# Nanobody substitutions against a DUF5615 domain-containing protein

The target is a DUF5615 domain-containing protein from Mucilaginibacter.

Target sequence: MKILLDQNISFRVVALLSGLYETIDHVKSLGLTDASDQTIWDYALVNSYTVITFDSDFIDLATLKGTPPKIIWLRFGNSSNLKIANKLLLNADLIRNFITNEDSGIGFLVID

Starting nanobody, numbered sequentially along the chain: QGQLVESGGGLVQPGGSLRLSCADAGSSSNVILAGWYRQAPGKERELVARIINGSNIKYADFVKGRFTISRDNAKSTLYLQMNSLKPEDTAMYYCAKLVWINEAEPTNYWGQGTRVTVSA

Predicted starting complex, target first:
Amino acid sequence: MKILLDQNISFRVVALLSGLYETIDHVKSLGLTDASDQTIWDYALVNSYTVITFDSDFIDLATLKGTPPKIIWLRFGNSSNLKIANKLLLNADLIRNFITNEDSGIGFLVID
Amino acid sequence: QGQLVESGGGLVQPGGSLRLSCADAGSSSNVILAGWYRQAPGKERELVARIINGSNIKYADFVKGRFTISRDNAKSTLYLQMNSLKPEDTAMYYCAKLVWINEAEPTNYWGQGTRVTVSA
């Protein structure tokens, strides 16, 4: 399971999630910080990432283009790095089941 | 079927106005996205305008202030006010909603479409 954190999540969250997933990367570490949402979408598709983001523009892409890649949208708003990491840990089973489900509908999960 | 019903399309001259309506687009607190999309002949479907979480509005770049999306919560109806219409706005217009009921993945619903034709 490969996770890509979008630019609206601090790259420091990567360290807080250490050991939870096989791969956790941030757009900054991949040189994608200035990339368009479409470029990030395409990168995630080719490299089999699931994207975690606060950005509602990924909802627009999911609605029009479907899955893959899978998108996890964080709806709980502006948050500290620790709160973000804790939300992801509390939902770890839900996220794992979502990522591994081959019969996903639109490939889009909401975390409140 | 859970289909949305659009109305208000028609034939209009350049510079004219139309107001599209979509019944049931904003019917529950579980609606994440309600929006308008369009598809011209030979082209892919594209976003026109949408509302996320009842308040986060986005317009496509080609709208340029000519269209306004709105919602009447009492009537569970989504609207698109289209002003200063151009021939390139000619398309089938669809409403859509994205509904999240449980911890499961959201469900996407589309209407059948309403035709807008802008010509002299």

All structures and binding outcomes here are computed rather than measured.

## E105->R

If E105->R is introduced, the predicted verdict for binding is impairment. In the starting design, this CDR3 glutamate rests against target F98. The arginine design cannot be placed reliably on the target, so the contacts do not explain the cost of reversing the charge.

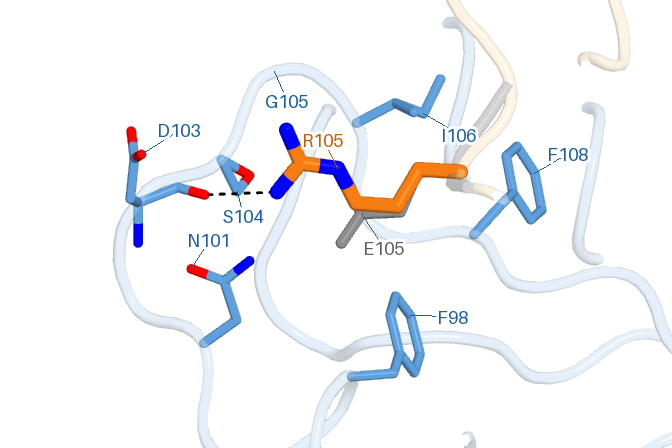
E105->R near target F98 and S104, with the old side chain gray, the new one orange and target residues blue. Only one of the repeated predictions is pictured each time, with dashes for its possible hydrogen bonds; the text goes by what most predictions agree on, which may be fewer bonds.

## R50->N

Once R50->N is introduced, the modelled interaction weakens sharply. R50, in CDR2, forms salt bridges with target D57 and D60. The new pose is uncertain, but a short, neutral asparagine probably cannot replace a long, positive side chain at this acidic patch.

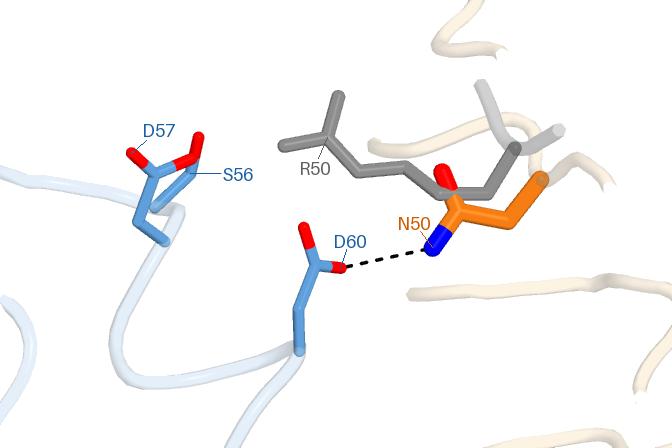
R50->N beside target S56, D57 and D60.

## E103->G

With E103->G in place, the binder is predicted to outbind the starting design. The CDR3 glutamate only grazes target L94, and glycine makes no lasting contact, while binder L98 loses touch with target I106. No new contact explains the gain, which may come from a freer loop or the removal of an unpaired charge. G103 is carried forward.

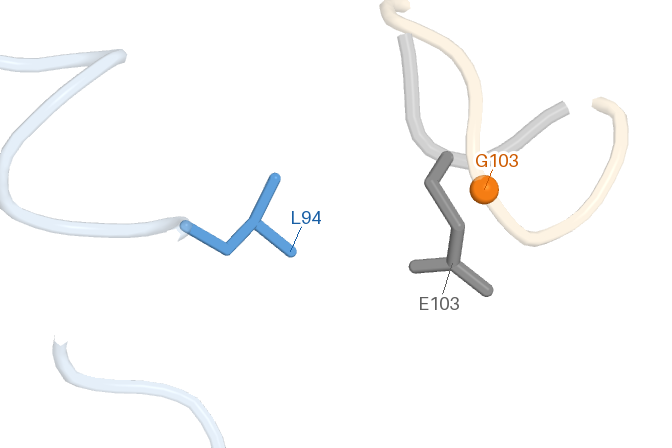
E103->G beside target L94.

## L33->V and I52->Y

Following L33->V and I52->Y, this binder is expected to bind far less tightly than the best design so far. Position 33, in CDR1, makes only glancing contact either way. In CDR2, I52 lies against target I59 and W73, whereas tyrosine keeps only W73. Binder N56 also loses its hydrogen bond to target S56, and binder W100 leaves target R75. The ring may be too bulky, though valine could share the blame.

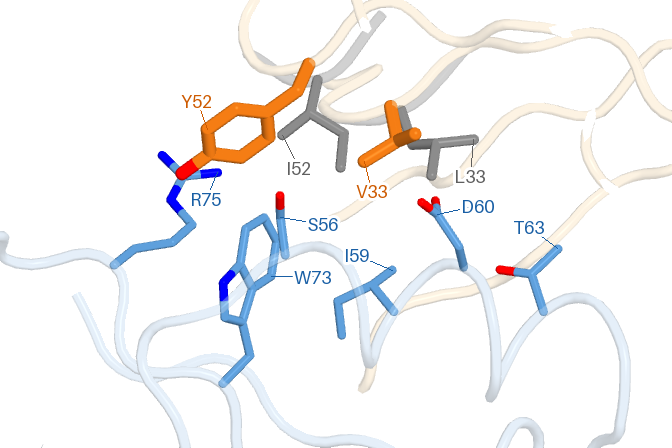
I52->Y and L33->V near target I59, T63 and W73.

## N53->F and P106->F

When N53->F and P106->F are applied, predicted binding weakens. In CDR2, F53 trades a hydrogen bond to target R75 for packing against target W73 and R75. In CDR3, F106 stays on target F108 and adds a backbone hydrogen bond with target I106.

Some packing is gained nearby, but binder E105 approaches the like-charged target D103, and binder Y37, R50 and N56 lose their respective contacts with target T63, D57 and S56. The polar costs may outweigh the added packing.

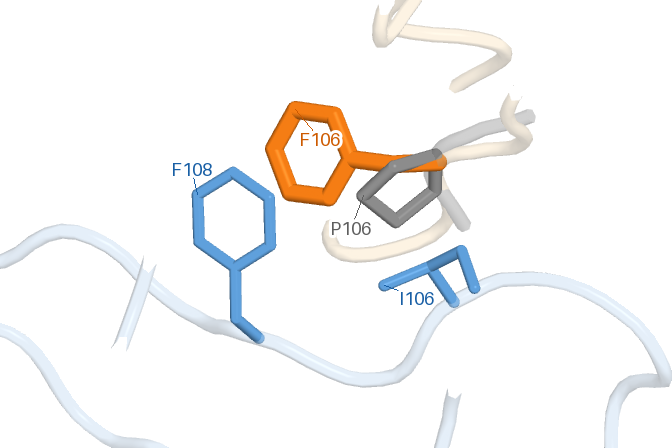
P106->F near target I106 and F108, with the old binder laid onto the new pose.

## E105->A

With E105->A in place, computed binding falls. In the best design so far, E105 lies against target S104. Alanine finds no stable partner, and the hydrogen bond from binder N56 to target S56 disappears. In this version of the loop, shortening the side chain seems to remove contact without compensation.

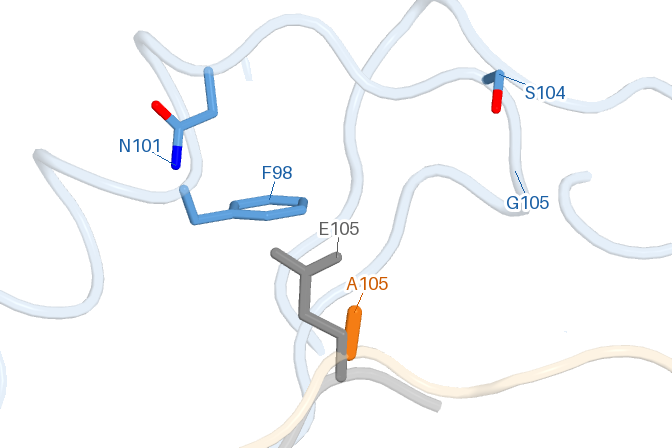
E105->A near target F98, N101 and S104.

## I52->L and L98->D

If I52->L and L98->D are introduced, the prediction is improved binding. L52 keeps target W73 but gives up target I59. In CDR3, D98 retains leucine's contact with target F108 and also meets target T63, whose hydroxyl suits a carboxylate as a hydrogen-bond partner.

Binder I32 now reaches target F108, and binder E105 hydrogen-bonds to target S104. These gains apparently outweigh the lost contacts of binder Y37, R50 and N56 with target T63, D57 and S56. Both substitutions are carried forward.

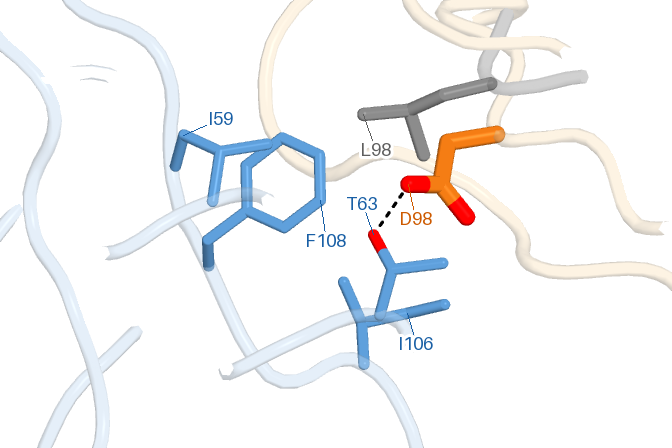
L98->D beside target T63 and F108.

## L33->T and K58->I

Once L33->T and K58->I are introduced, the predicted interaction weakens greatly. Beforehand, binder L33 touches target T63, and K58 in CDR2 forms salt bridges with target D57 and D60. No dependable pose emerges. Losing a positive charge at the acidic patch is a plausible cause, but its effect is not separated from that of T33.

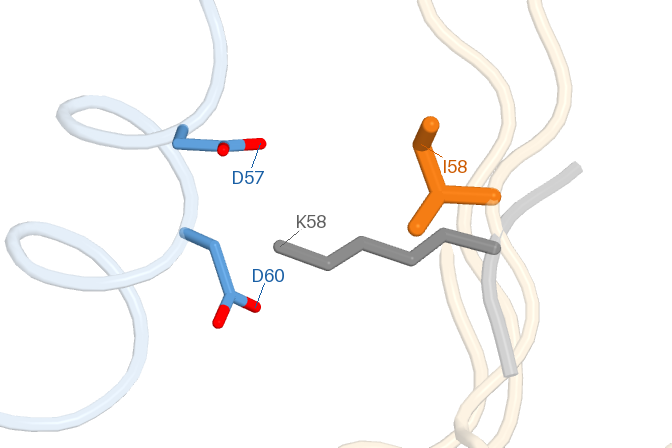
K58->I beside target D57 and D60.

## T107->P

With T107->P in place, the modelled binder falls far short of the best design so far. This CDR3 threonine only brushes target I106, and proline holds no steady contact. Binder E105 loses its hydrogen bond to target S104, which suggests that proline's constrained backbone disturbs the surrounding loop.

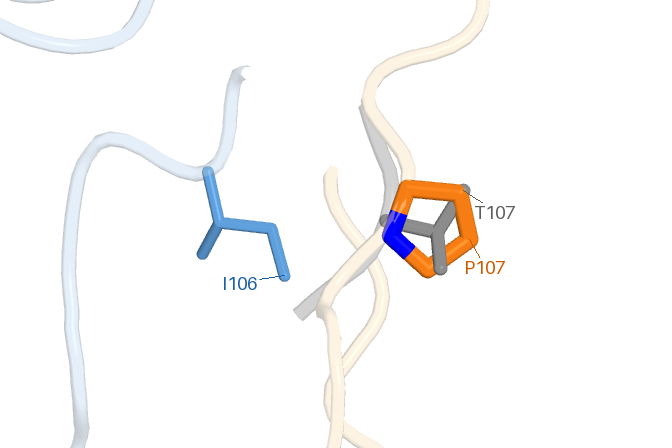
T107->P beside target I106.

## D98->K

Following D98->K, this binder is predicted to bind much less tightly. Lysine still hydrogen-bonds to target T63 and touches target F108, but no longer packs against that threonine. Binder I32 leaves target F108, and binder E105 shifts from target F98 and S104 to target G107 and F108. The hydrogen bond alone seems insufficient, and lysine's length or charge may be a poor fit.

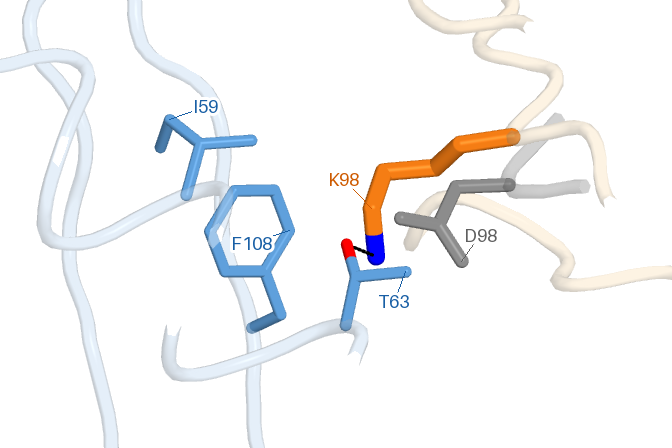
D98->K among target I59, T63 and F108.

## L52->F and T107->V

When L52->F and T107->V are applied, binding is expected to weaken markedly. F52 adds target S56 and I59 to the existing contact with target W73. V107 loses threonine's faint contact with target I106, and the hydrogen bond from binder E105 to target S104 breaks. Crowding at position 52 or a disturbed CDR3 could each be responsible.

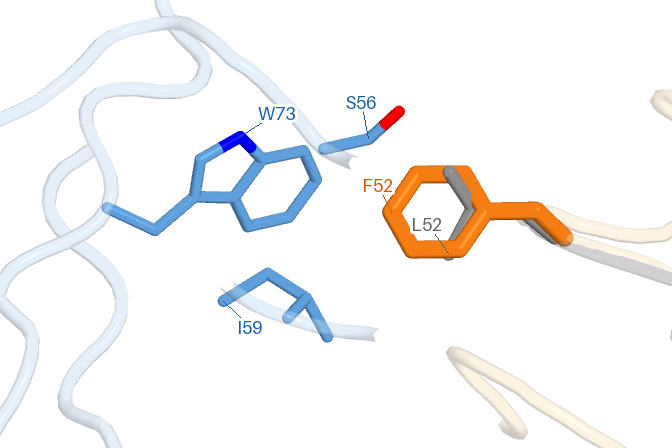
L52->F among target S56, I59 and W73.

## D98->P and T107->E

With D98->P and T107->E in place, predicted binding falls steeply. Proline cannot reproduce the side-chain hydrogen bond from D98 to target T63, and glutamate adds charge where T107 skims target I106. Either might hurt, but the pose is too uncertain to tell.

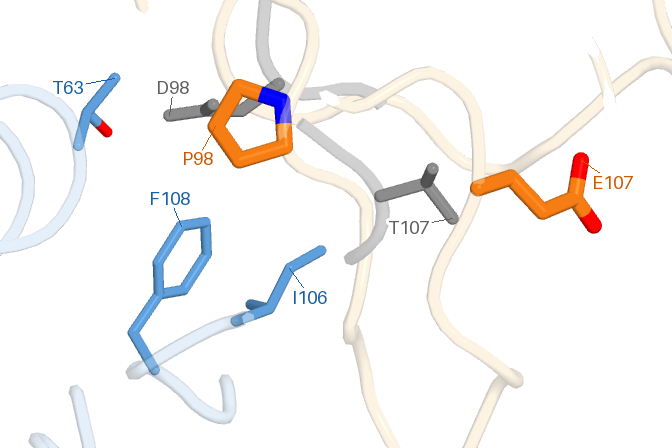
D98->P and T107->E near target T63, I106 and F108.

## R50->K and P106->N

If R50->K and P106->N are introduced, the computed verdict is severe impairment. R50 pairs with target D60, and P106 sits against target I106 and F108. The new design has no reliable pose. Lysine preserves the charge, so the loss may reflect arginine's geometry, proline's rigid nonpolar ring, or both.

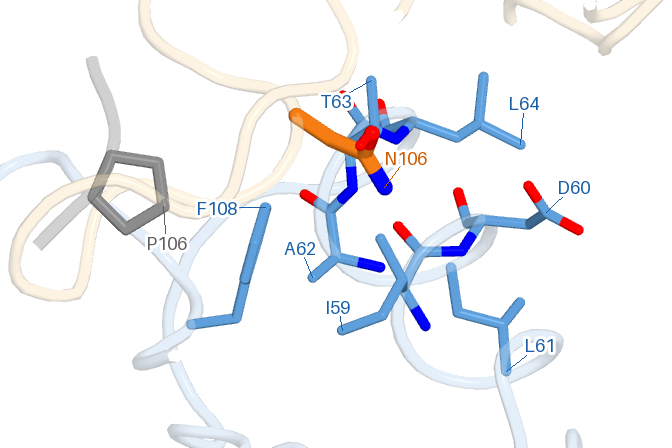
P106->N laid onto the earlier design's pose, with target D60, T63 and F108 among the residues drawn.

## I32->L

Once I32->L is introduced, the modelled interaction strengthens. This CDR1 residue keeps its contact with target F108 and also reaches target W73, while binder A104 gains a backbone hydrogen bond with target V110. Branching farther from the backbone probably fits these aromatic residues better. L32 is carried forward.

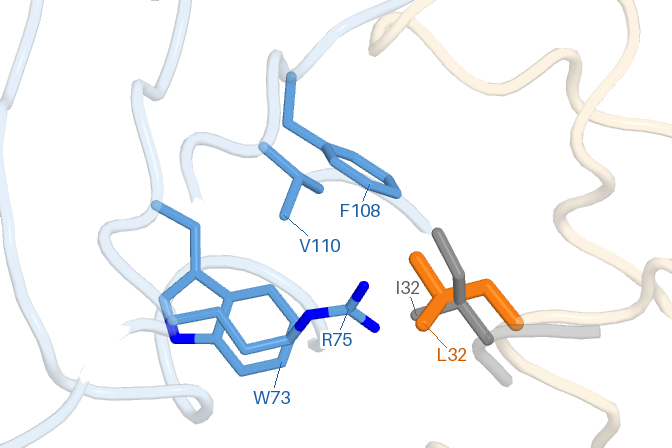
I32->L near target W73, F108 and V110.

## A104->Y and E105->A

With A104->Y and E105->A in place, the binder is predicted to outbind the best design so far. A104, in CDR3, touches target L109 and bonds to the backbone of target V110. Tyrosine gives up that bond but covers target L94, F98 and L109, and hydrogen-bonds to target N101 and the backbone of target N97. A105 keeps glutamate's contact with target F98 and adds target L109.

A ring with a polar tip plausibly suits this hydrophobic patch and its polar rim. Since E105->A alone is unfavorable in an earlier design, its effect may depend on its neighbors. Both substitutions are carried forward.

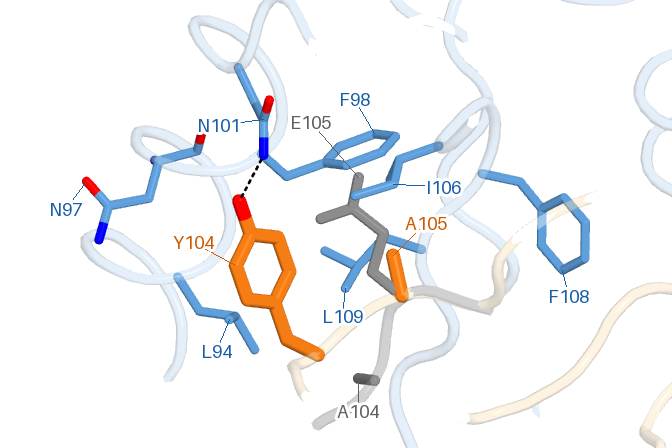
A104->Y and E105->A among target L94, N97, F98, N101 and L109.

## L52->I

Following L52->I, this binder is expected to bind less tightly. Both isomers touch target W73, and the reversion even adds a salt bridge from binder E44 to target K65 and packing of binder R50 against target D60. The contacts do not explain the loss, but this single substitution supports keeping leucine.

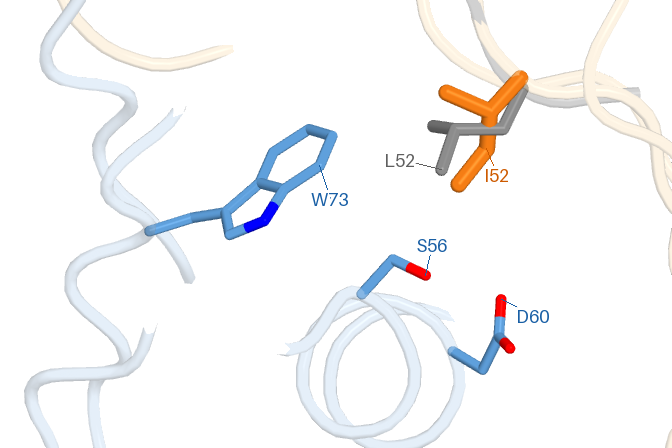
L52->I near target S56, D60 and W73.

## L33->N and N53->E

When L33->N and N53->E are applied, predicted binding stays about the same. N33 replaces glancing contacts with a hydrogen bond to target T63, which binder Y37 also touches again. E53 exchanges a hydrogen bond to target R75 for a salt bridge and lies against target W73. The cost of stripping water from these polar groups may cancel the gains. Neither substitution is kept.

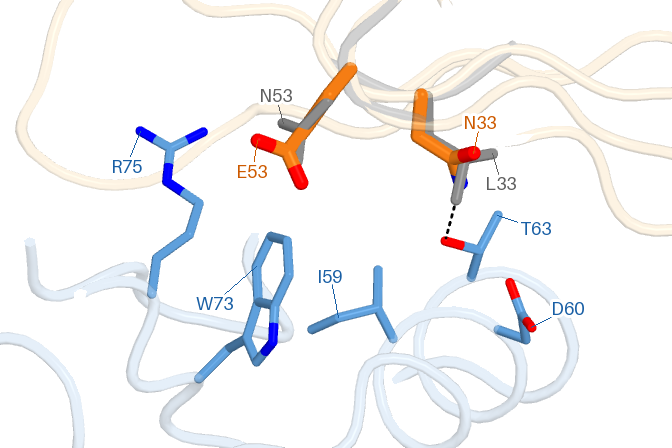
N53->E and L33->N near target T63, W73 and R75.

## D98->I and T107->P

With D98->I and T107->P in place, computed binding falls. I98 still touches target T63 and F108 but loses the hydrogen bond. P107 lies along target residues 104 to 107, where threonine only grazes target G105. Binder Y37, W100 and G103 gain contacts, while binder P106 leaves target F108. The lost contacts may matter more than the new ones, and neither substitution is kept.

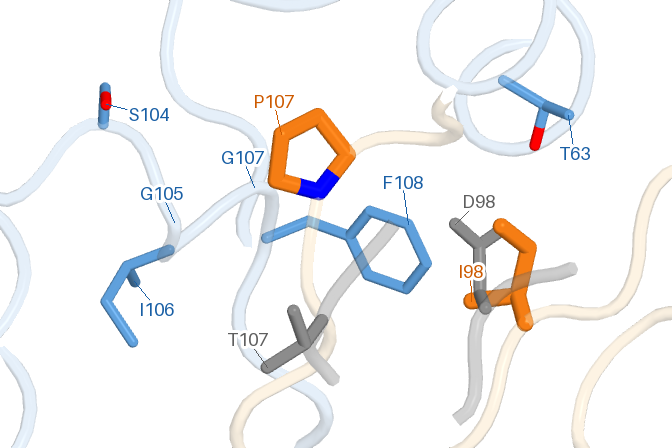
D98->I and T107->P near target T63, G105, I106 and F108.

## The design with I32->L, I52->L, L98->D, E103->G, A104->Y and E105->A

The best design overall carries these substitutions. It is predicted to bind far better than the starting nanobody, and its interface is modelled with confidence.

Final sequence: QGQLVESGGGLVQPGGSLRLSCADAGSSSNVLLAGWYRQAPGKERELVARILNGSNIKYADFVKGRFTISRDNAKSTLYLQMNSLKPEDTAMYYCAKDVWINGYAPTNYWGQGTRVTVSA

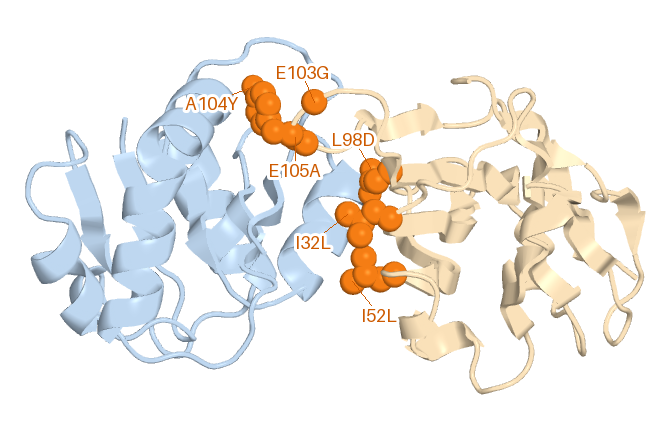
The whole final complex, with the target pale blue, the binder pale orange and the substituted side chains as orange spheres.

## What this target wants from a binder

The predictions favor positive side chains facing target D57 and D60, supplied by binder R50 and K58. Near target W73 and F108, they favor leucine over isoleucine at binder positions 32 and 52. Position 98 does best with a short hydrogen-bonding aspartate beside target T63, and position 53 appears to suit a polar partner for target R75.

In CDR3, the favored combination is glycine at 103, followed by Y104 and A105 over the hydrophobic patch around target F98 and L109. Binder W100 and P106 add nonpolar contact with target V110 and F108, respectively, while framework Y37 and R45 rest on target L64.

The predictions argue against asparagine at binder position 50, lysine at 98, proline at 107 and replacing E105 on its own. Aromatic rings at 52 or 53, other replacements of T107, and loss of K58 or P106 also look unfavorable, although that evidence comes only from paired substitutions. Extra contacts alone are a poor guide, since several designs gain them while predicted binding stays level or falls.